Design review: a nanobody against a nucleoside 2-deoxyribosyltransferase

A phenylalanine on one of the target's strands offers an aromatic surface to the starting nanobody, among aliphatic side chains and acidic loop residues. The target is nucleoside 2-deoxyribosyltransferase from Candidatus Dojkabacteria, possibly a single domain of it. All structures and binding effects here are computed estimates that await experimental confirmation.

Target sequence: MKIYFAHSTAFDYQEEYYNPIHSASWSKDFELVFPHEHNAGLYDSQGEMRSFDLVVAEVSYPSTGLGIELGWANSIGIPILCIYKKRH

Starting nanobody: QVQLVESGGGSVQAGGSLRLSCAASGSFFIVLGTGWYRQAPGKQRELVAAITVAGKADYADFVKGRFTISRDNAKNTVYLQMNSLKPEDTAVYYCKALVLYLGPGFSVYDYWGQGTQVTVSS

Backbone model:
Amino acid sequence: MKIYFAHSTAFDYQEEYYNPIHSASWSKDFELVFPHEHNAGLYDSQGEMRSFDLVVAEVSYPSTGLGIELGWANSIGIPILCIYKKRH
Amino acid sequence: QVQLVESGGGSVQAGGSLRLSCAASGSFFIVLGTGWYRQAPGKQRELVAAITVAGKADYADFVKGRFTISRDNAKNTVYLQMNSLKPEDTAVYYCKALVLYLGPGFSVYDYWGQGTQVTVSS
């Protein structure tokens, strides 16, 4: 099963999103996919979107790029779970 | 902390049915996915079935058609319905959950249940 972690680039997503999630122990039963981990902004989410079983979207910092990804996931029926930070 | 509690194990004759439950409890979390695993004496732990928070399920080839995984989001509980049980299904069954914490940073952890015994007699 593949889980895609969608987000904007308008925040420190490495420190605030990727690093906390990478502390998890993974098994090959759940593959966690991070769009900007290997190629700075070059991940082809459009080409891979049909392969995902769930999108977890950090929506605290909306952007055009994030909106396009979520619109595309919705149009092909990939489930989206939206999460956000409360202001402190 | 999230805790996983398995239940529904027991003894049954071959051809019988059991329903296992994996209930997650705690505060400020989402279970992104849950897997059922089993371990027979002297064997390695193996995947039986897995399900996402959205309800997509996958099954190991050896249980295809006999077992059904499902979830009740309101109860944070995942079920394994086990039909047409065979003696080779005798094992300790474990649930494993991928948990997203909603605290002041997002964290993801794996949690294992303590296991529930399933015994199928011929």

Numbering is sequential along each chain, with no antibody scheme applied. Substitutions are always in the binder, and the parent sequence is the best design so far.

Round 1. The G33P+Y109L+D110Y variant is predicted to be less able to bind the target. In the parent sequence, binder G33 in CDR1 grazes target F30, while in CDR3, Y109 skims target S23 and A24, and D110 rests against target S25. The variant has no reliable modelled placement, so the cost cannot be traced to any one substitution.

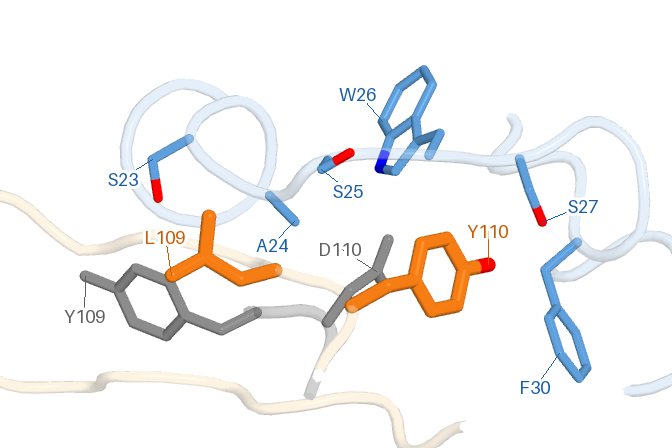
D110Y and Y109L are laid onto the earlier pose near target S23, A24 and S25, with old side chains gray, new ones orange and target residues blue. Dashes in these pictures mark polar contacts in a single prediction; the description keeps to bonds found in a majority of the models.

Round 2. The K56R+V108L+Y109G variant's predicted binding roughly parallels that of the parent sequence. In CDR2, R56 keeps the salt bridge to target D53 but drops contact with target M1. Binder L108 still meets target I21 and A24, without the backbone hydrogen bond to A24. Removing the ring at binder 109 sacrifices little contact, which suggests a peripheral position. The parent sequence stays.

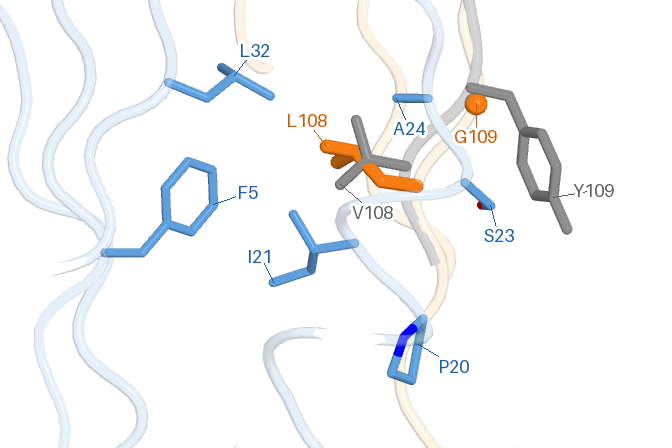
V108L and Y109G are shown near target P20, I21, S23 and A24.

Round 3. Predicted affinity after G33W stands below that of the parent sequence. A glycine that only brushes target F30 becomes the largest side chain, and the complex can no longer be modelled with confidence. The indole may be hard to accommodate in this background, and it is not kept.

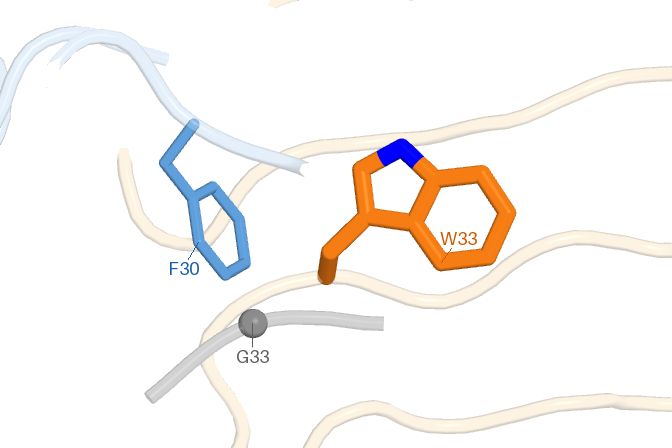
G33W is shown beside target F30.

Round 4. When D58K+F106Y+V108L is introduced, predicted binding improves. In CDR2, K58 turns a marginal touch on target M1 into firm contact and forms a salt bridge with target D53. In CDR3, Y106 keeps the ring against target Y17, I83 and K85, loses target Y84, and hydrogen-bonds to target E58, plausibly through its new hydroxyl. Binder L108 holds target I21 but lets go of A24. The new polar pairings may explain the gain, though neither is tested alone. All three substitutions carry forward.

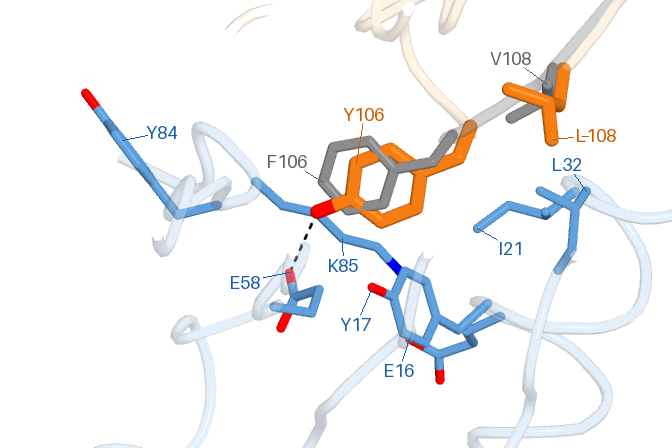
F106Y and V108L are shown with target Y17, I21, E58 and K85.

Round 5. The L32E+L100F+Y106E+S107R variant shows far poorer predicted binding and yields no dependable pose. In the parent sequence, binder L32 lies against target F5 and V56, L100 against target I83, and S107 just reaches target P20. Glutamate at binder 32 would bring charge to a hydrophobic patch, and at 106 it would replace the ring with an acid beside target E58. Either could contribute to the loss.

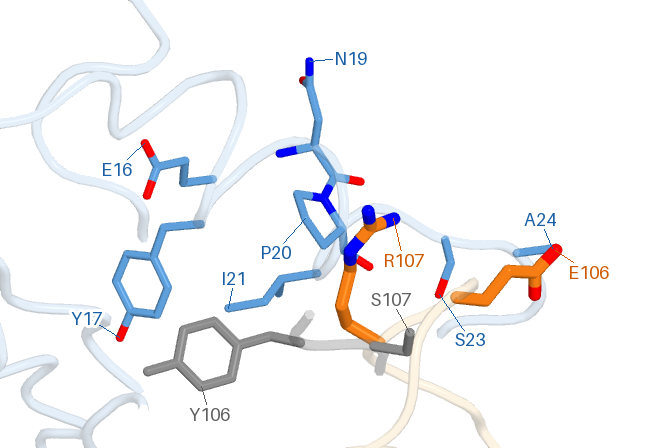
Y106E and S107R are laid onto the earlier pose near target E16, Y17, P20 and I21.

Round 6. For G35R+K56I+L98E, the predicted call is far worse. Binder G35 and L98 both neighbor target F30, the first lightly and the second firmly, so the variant puts charges beside an aromatic ring. Isoleucine at binder 56 also cannot pair with target D53 as lysine does. These are inferred liabilities, since no trustworthy placement emerges.

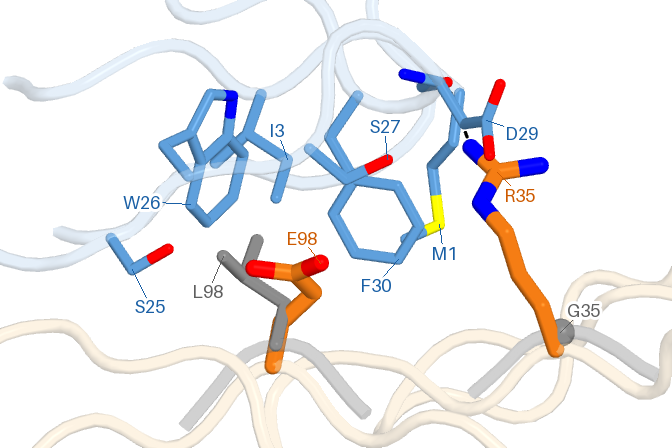
L98E and G35R are shown near target I3, W26, D29 and F30.

Round 7. The G33W+T52V+K56R variant is expected to be better able to bind the target. Binder W33 now lies against target M1 and F30. V52 in CDR2, with a methyl in place of threonine's hydroxyl, adds target L54 to its M1 contact. Binder R56 keeps the salt bridge to target D53 and also hydrogen-bonds to the backbone of target F52 and G77, a task suited to its broad guanidinium group. G33W is unfavorable alone in round 3, so its effect may depend on context, or its companions may outweigh it. The whole set enters the parent sequence.

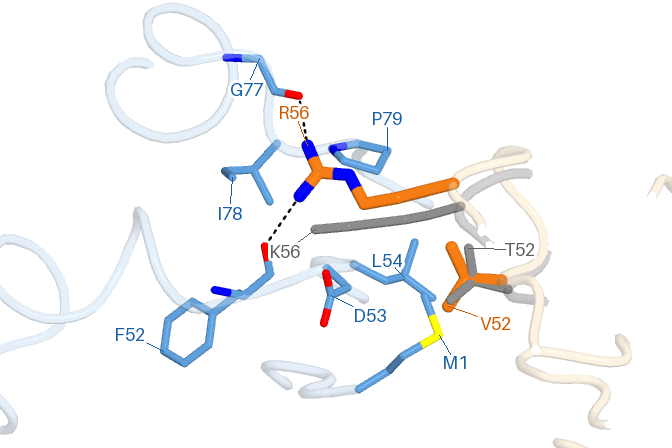
K56R and T52V are shown with target M1, F52, D53, L54 and G77.

Round 8. The L32V+R56Y+Y106R+D110E variant's predicted binding falls far short of the parent sequence's, with no credible pose. The substitutions shorten the side chain facing target F5 and V56, remove the charge paired with target D53, and replace the ring beside target Y17 and E58. They also lengthen binder D110, which hydrogen-bonds to the backbone of target S27. With so much disturbed, the cause is unresolved.

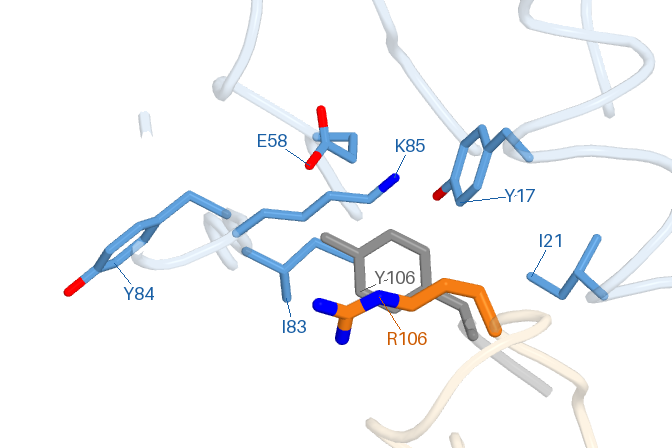
Y106R is laid onto the earlier pose among target Y17, E58, I83 and K85.

Round 9. Predicted affinity after V53F+A54G+A57T+P104Y stands above that of the parent sequence. In CDR2, F53 spans target L54 and L81, where valine reaches only L54. Binder G54 retreats from target P79, T57 remains marginal at target M1, and Y104 in CDR3 makes no lasting contact where proline grazes target K85. Elsewhere, binder V52 gains target D53, L108 gains target A24, and D110 hydrogen-bonds to target S25. Wider hydrophobic coverage by F53 is a plausible but unisolated contributor. All four substitutions are kept.

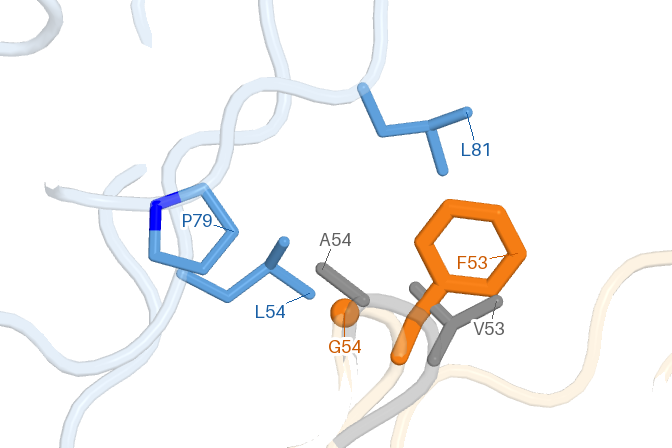
V53F and A54G are shown with target L54, P79 and L81.

Round 10. When F28N+V52T+L98D+D110A is introduced, predicted binding declines sharply and the placement becomes uncertain. Binder F28 in CDR1 has only a glancing contact with target K86 to lose. The other changes return a hydroxyl to the position facing target M1, set an acid beside target F30, and remove the side chain at the hydrogen-bonded contact with target S25. An acid at binder 98 again accompanies a large loss, but again in company.

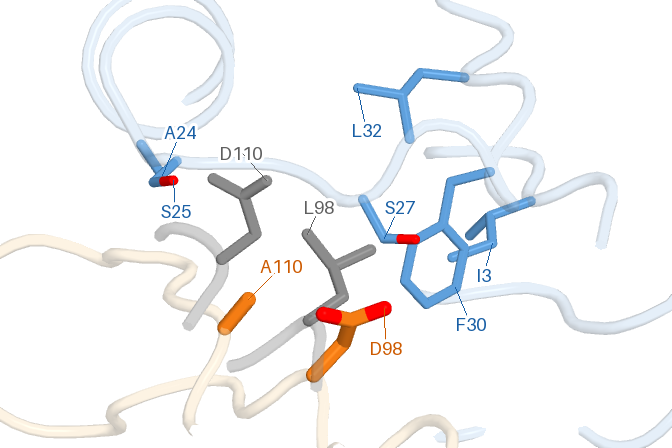
L98D and D110A are shown near target A24, S25, S27 and F30.

Round 11. The L100I+L108P variant shows poorer predicted binding. Binder I100 does not sustain leucine's contact with target I83. P108 still meets target I21 and A24 but loses the backbone hydrogen bond to A24, consistent with proline's lack of an amide hydrogen. Binder L32 leaves target F5 and V56, and W33 trades target D29 for S27. New contacts from binder L98 to target W26 and Y106 to target Y84 evidently do not compensate.

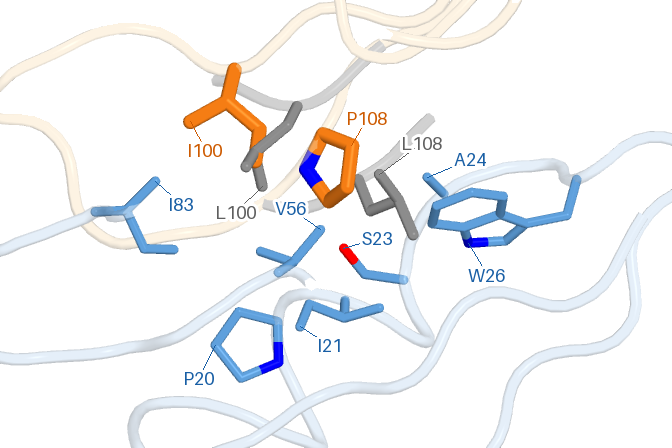
L108P and L100I are shown with target I21, A24, W26 and I83.

Round 12. For R56W+K58W, the computed call is far worse. Binder W56 only skims target D53, losing the salt bridge, the contact with target P79 and the hydrogen bonds to the backbone of target F52 and G77. W58 makes no persistent contact where lysine meets target M1. Binder L32 also loses target F5, while W33 and framework Y37 lose target D29. Aromatic bulk seems a poor replacement for flexible, charged side chains on this polar edge.

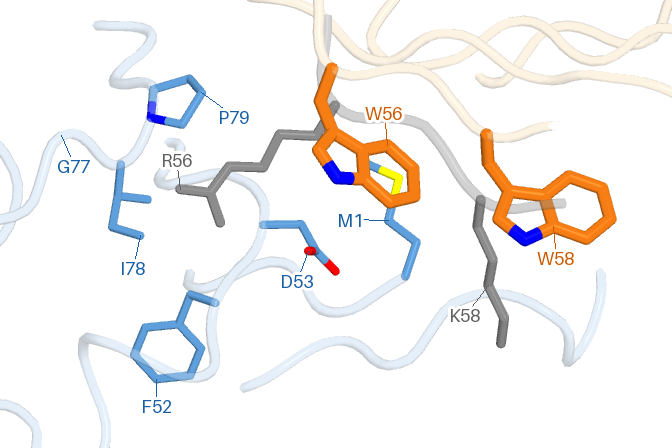
R56W and K58W are shown near target M1, F52, D53 and G77.

Round 13. The L108W+D110L variant is predicted to be much less able to bind the target. Binder W108 reaches target F5, I21 and W26, exchanging the backbone hydrogen bond with A24 for a bond involving W26. L110 moves to target W26 and gives up the hydrogen bond to S25. Binder L32 shifts from target F5 and V56 to L81, and W33 loses target D29. Although binder L98 and Y106 gain contacts, the added bulk appears to displace existing interactions.

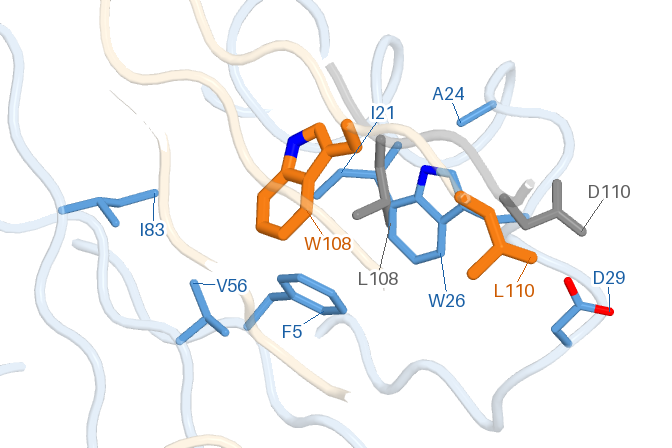
L108W and D110L are shown with target F5, I21, A24 and W26.

Round 14. The V31S variant's predicted binding about matches that of the parent sequence. Neither valine nor serine at this CDR1 position engages the target consistently, which probably explains the tolerance. Binder R56 picks up target I78 without evident benefit, and V31 is retained.

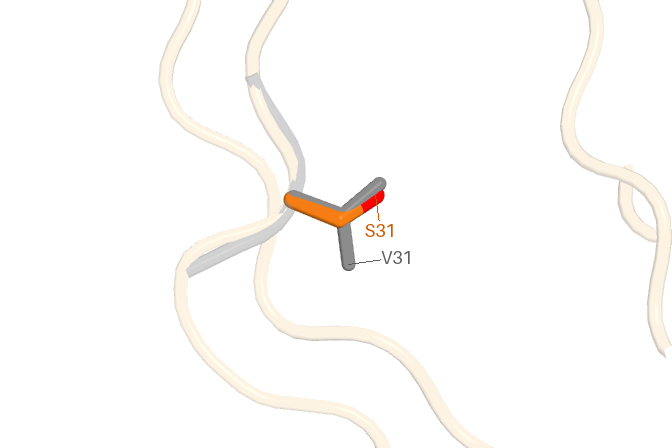
V31S is shown with no target residue close enough to be drawn.

Round 15. Predicted affinity after L98Y stands above that of the parent sequence. Binder Y98 preserves leucine's contact with target F30, adds target A24 and hydrogen-bonds to the backbone of target S25. Binder L108 also gains a backbone hydrogen bond with target P20. This gain belongs to a single substitution, probably because tyrosine offers a ring to the hydrophobic surface and a hydroxyl to the adjoining loop. Y98 carries forward.

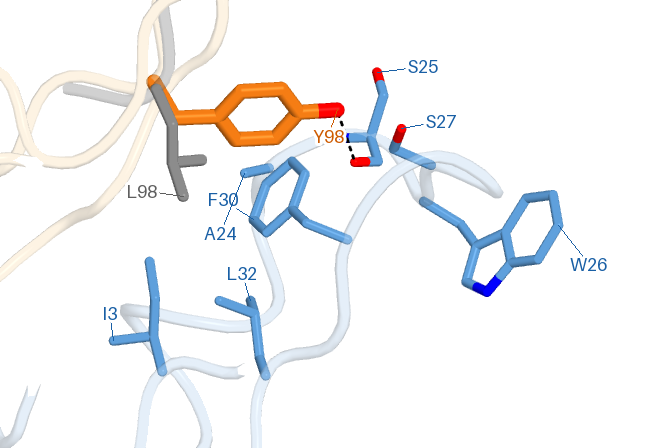
L98Y is shown with target A24, S25, W26 and F30.

Round 16. When V52M+L108F is introduced, predicted binding declines steeply. Binder M52 keeps target M1, I3 and L54 but loses D53. F108 contacts target P20 and I21 and keeps a hydrogen bond with S23, but loses its contact with A24 and the backbone pairing with P20 and A24. Binder Y98 gains contacts along target S25 to S27, while L32 leaves target F5 and V56 and W33 leaves target D29. The resemblance to round 13 suggests that an aromatic at binder 108 crowds the site, though M52 may share responsibility.

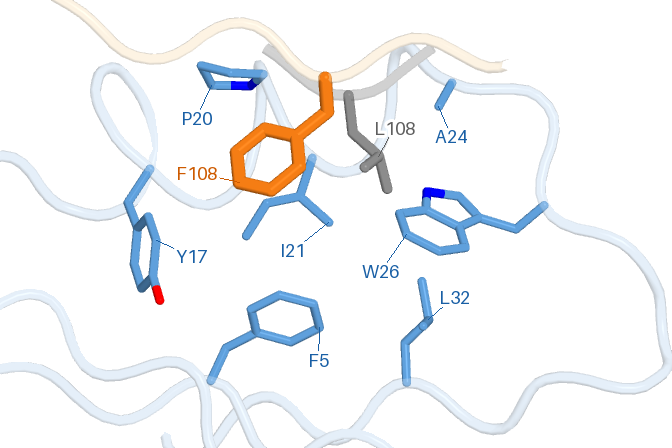
L108F is shown with target F5, P20, I21 and A24.

Round 17. The I30L+V52E+R56K variant shows far poorer predicted binding, and no pose is well supported. I30L reshapes the CDR1 side chain facing target L81. Binder E52 would place an acid among target M1, I3 and L54 and beside D53, while K56 offers fewer hydrogen-bond donors to the backbone of target F52 and G77. Lysine is tolerated there in earlier designs, so the glutamate is the likelier cause.

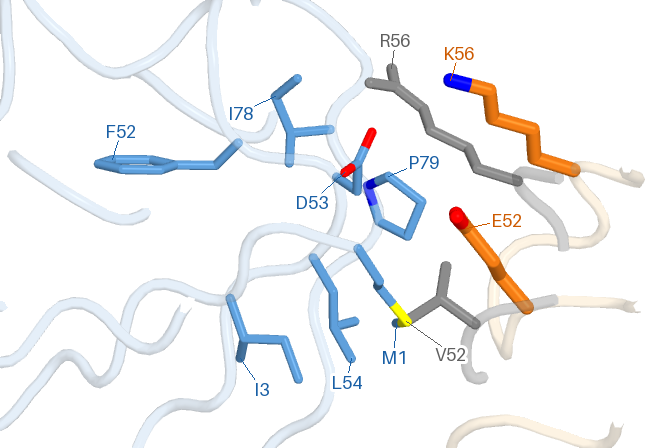
R56K and V52E are shown near target M1, I3, D53 and L54.

Round 18. For W33A+K58D, the predicted call is better. Binder A33 keeps target F30 while releasing D29, and D58 touches target M1 as lysine does. Binder A50 and V52 now reach target F30, perhaps using room freed by the indole, and Y37 hydrogen-bonds to target S27. Binder L32 loses target V56, Y37 loses its close packing against target D29, and R56 loses its salt bridge to target D53, so the contacts explain the gain only in part. Both substitutions are kept.

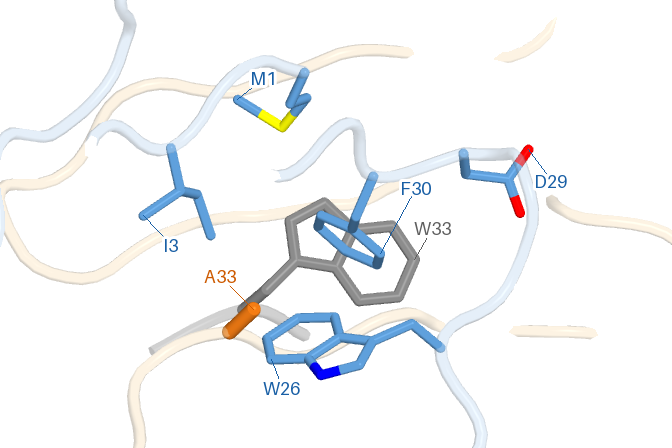
W33A is shown near target M1, I3, D29 and F30.

The round 18 variant is the overall best, with a confidently modelled interface and far better predicted binding than the start. Its net changes are G33A+T52V+V53F+A54G+K56R+A57T+L98Y+P104Y+F106Y+V108L.

Final nanobody: QVQLVESGGGSVQAGGSLRLSCAASGSFFIVLATGWYRQAPGKQRELVAAIVFGGRTDYADFVKGRFTISRDNAKNTVYLQMNSLKPEDTAVYYCKAYVLYLGYGYSLYDYWGQGTQVTVSS

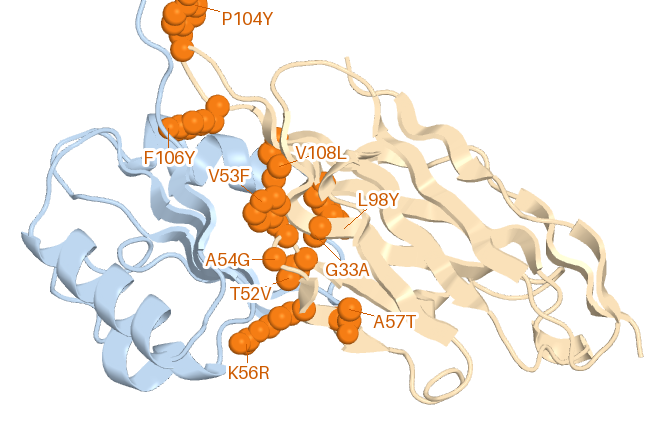
The final complex shows the target in pale blue, the binder in pale orange and the side chains that differ from the start as orange spheres.

The predictions favor close hydrophobic cover of the target's strands. Around target F30, that means small residues at binder 33 and 50, valine at 52 and tyrosine at 98, the only gain isolated by a single substitution. Binder I30 and F53 cover target L81, with F53 also on L54, and binder L100 and L102 cover target I83. At the polar edges, the models favor binder R56 for the backbone of target F52 and G77, Y106 for target Y17 and E58, Y37 for target S27 and D29, and D110 for target S25. Leucine at binder 108 suits target I21, A24 and W26. Binder Y104 meets target K86 to H88 in the final model, although it has no stable contact when introduced.

The predictions disfavor acids at binder 32, 52 and 98, loss of the positive side chain at 56 or the ring at 106, and proline or aromatics at 108. These cautions come from combined substitutions, so they are provisional. Tryptophan at binder 33 is unfavorable when tested alone, and the best modelled fit has alanine there.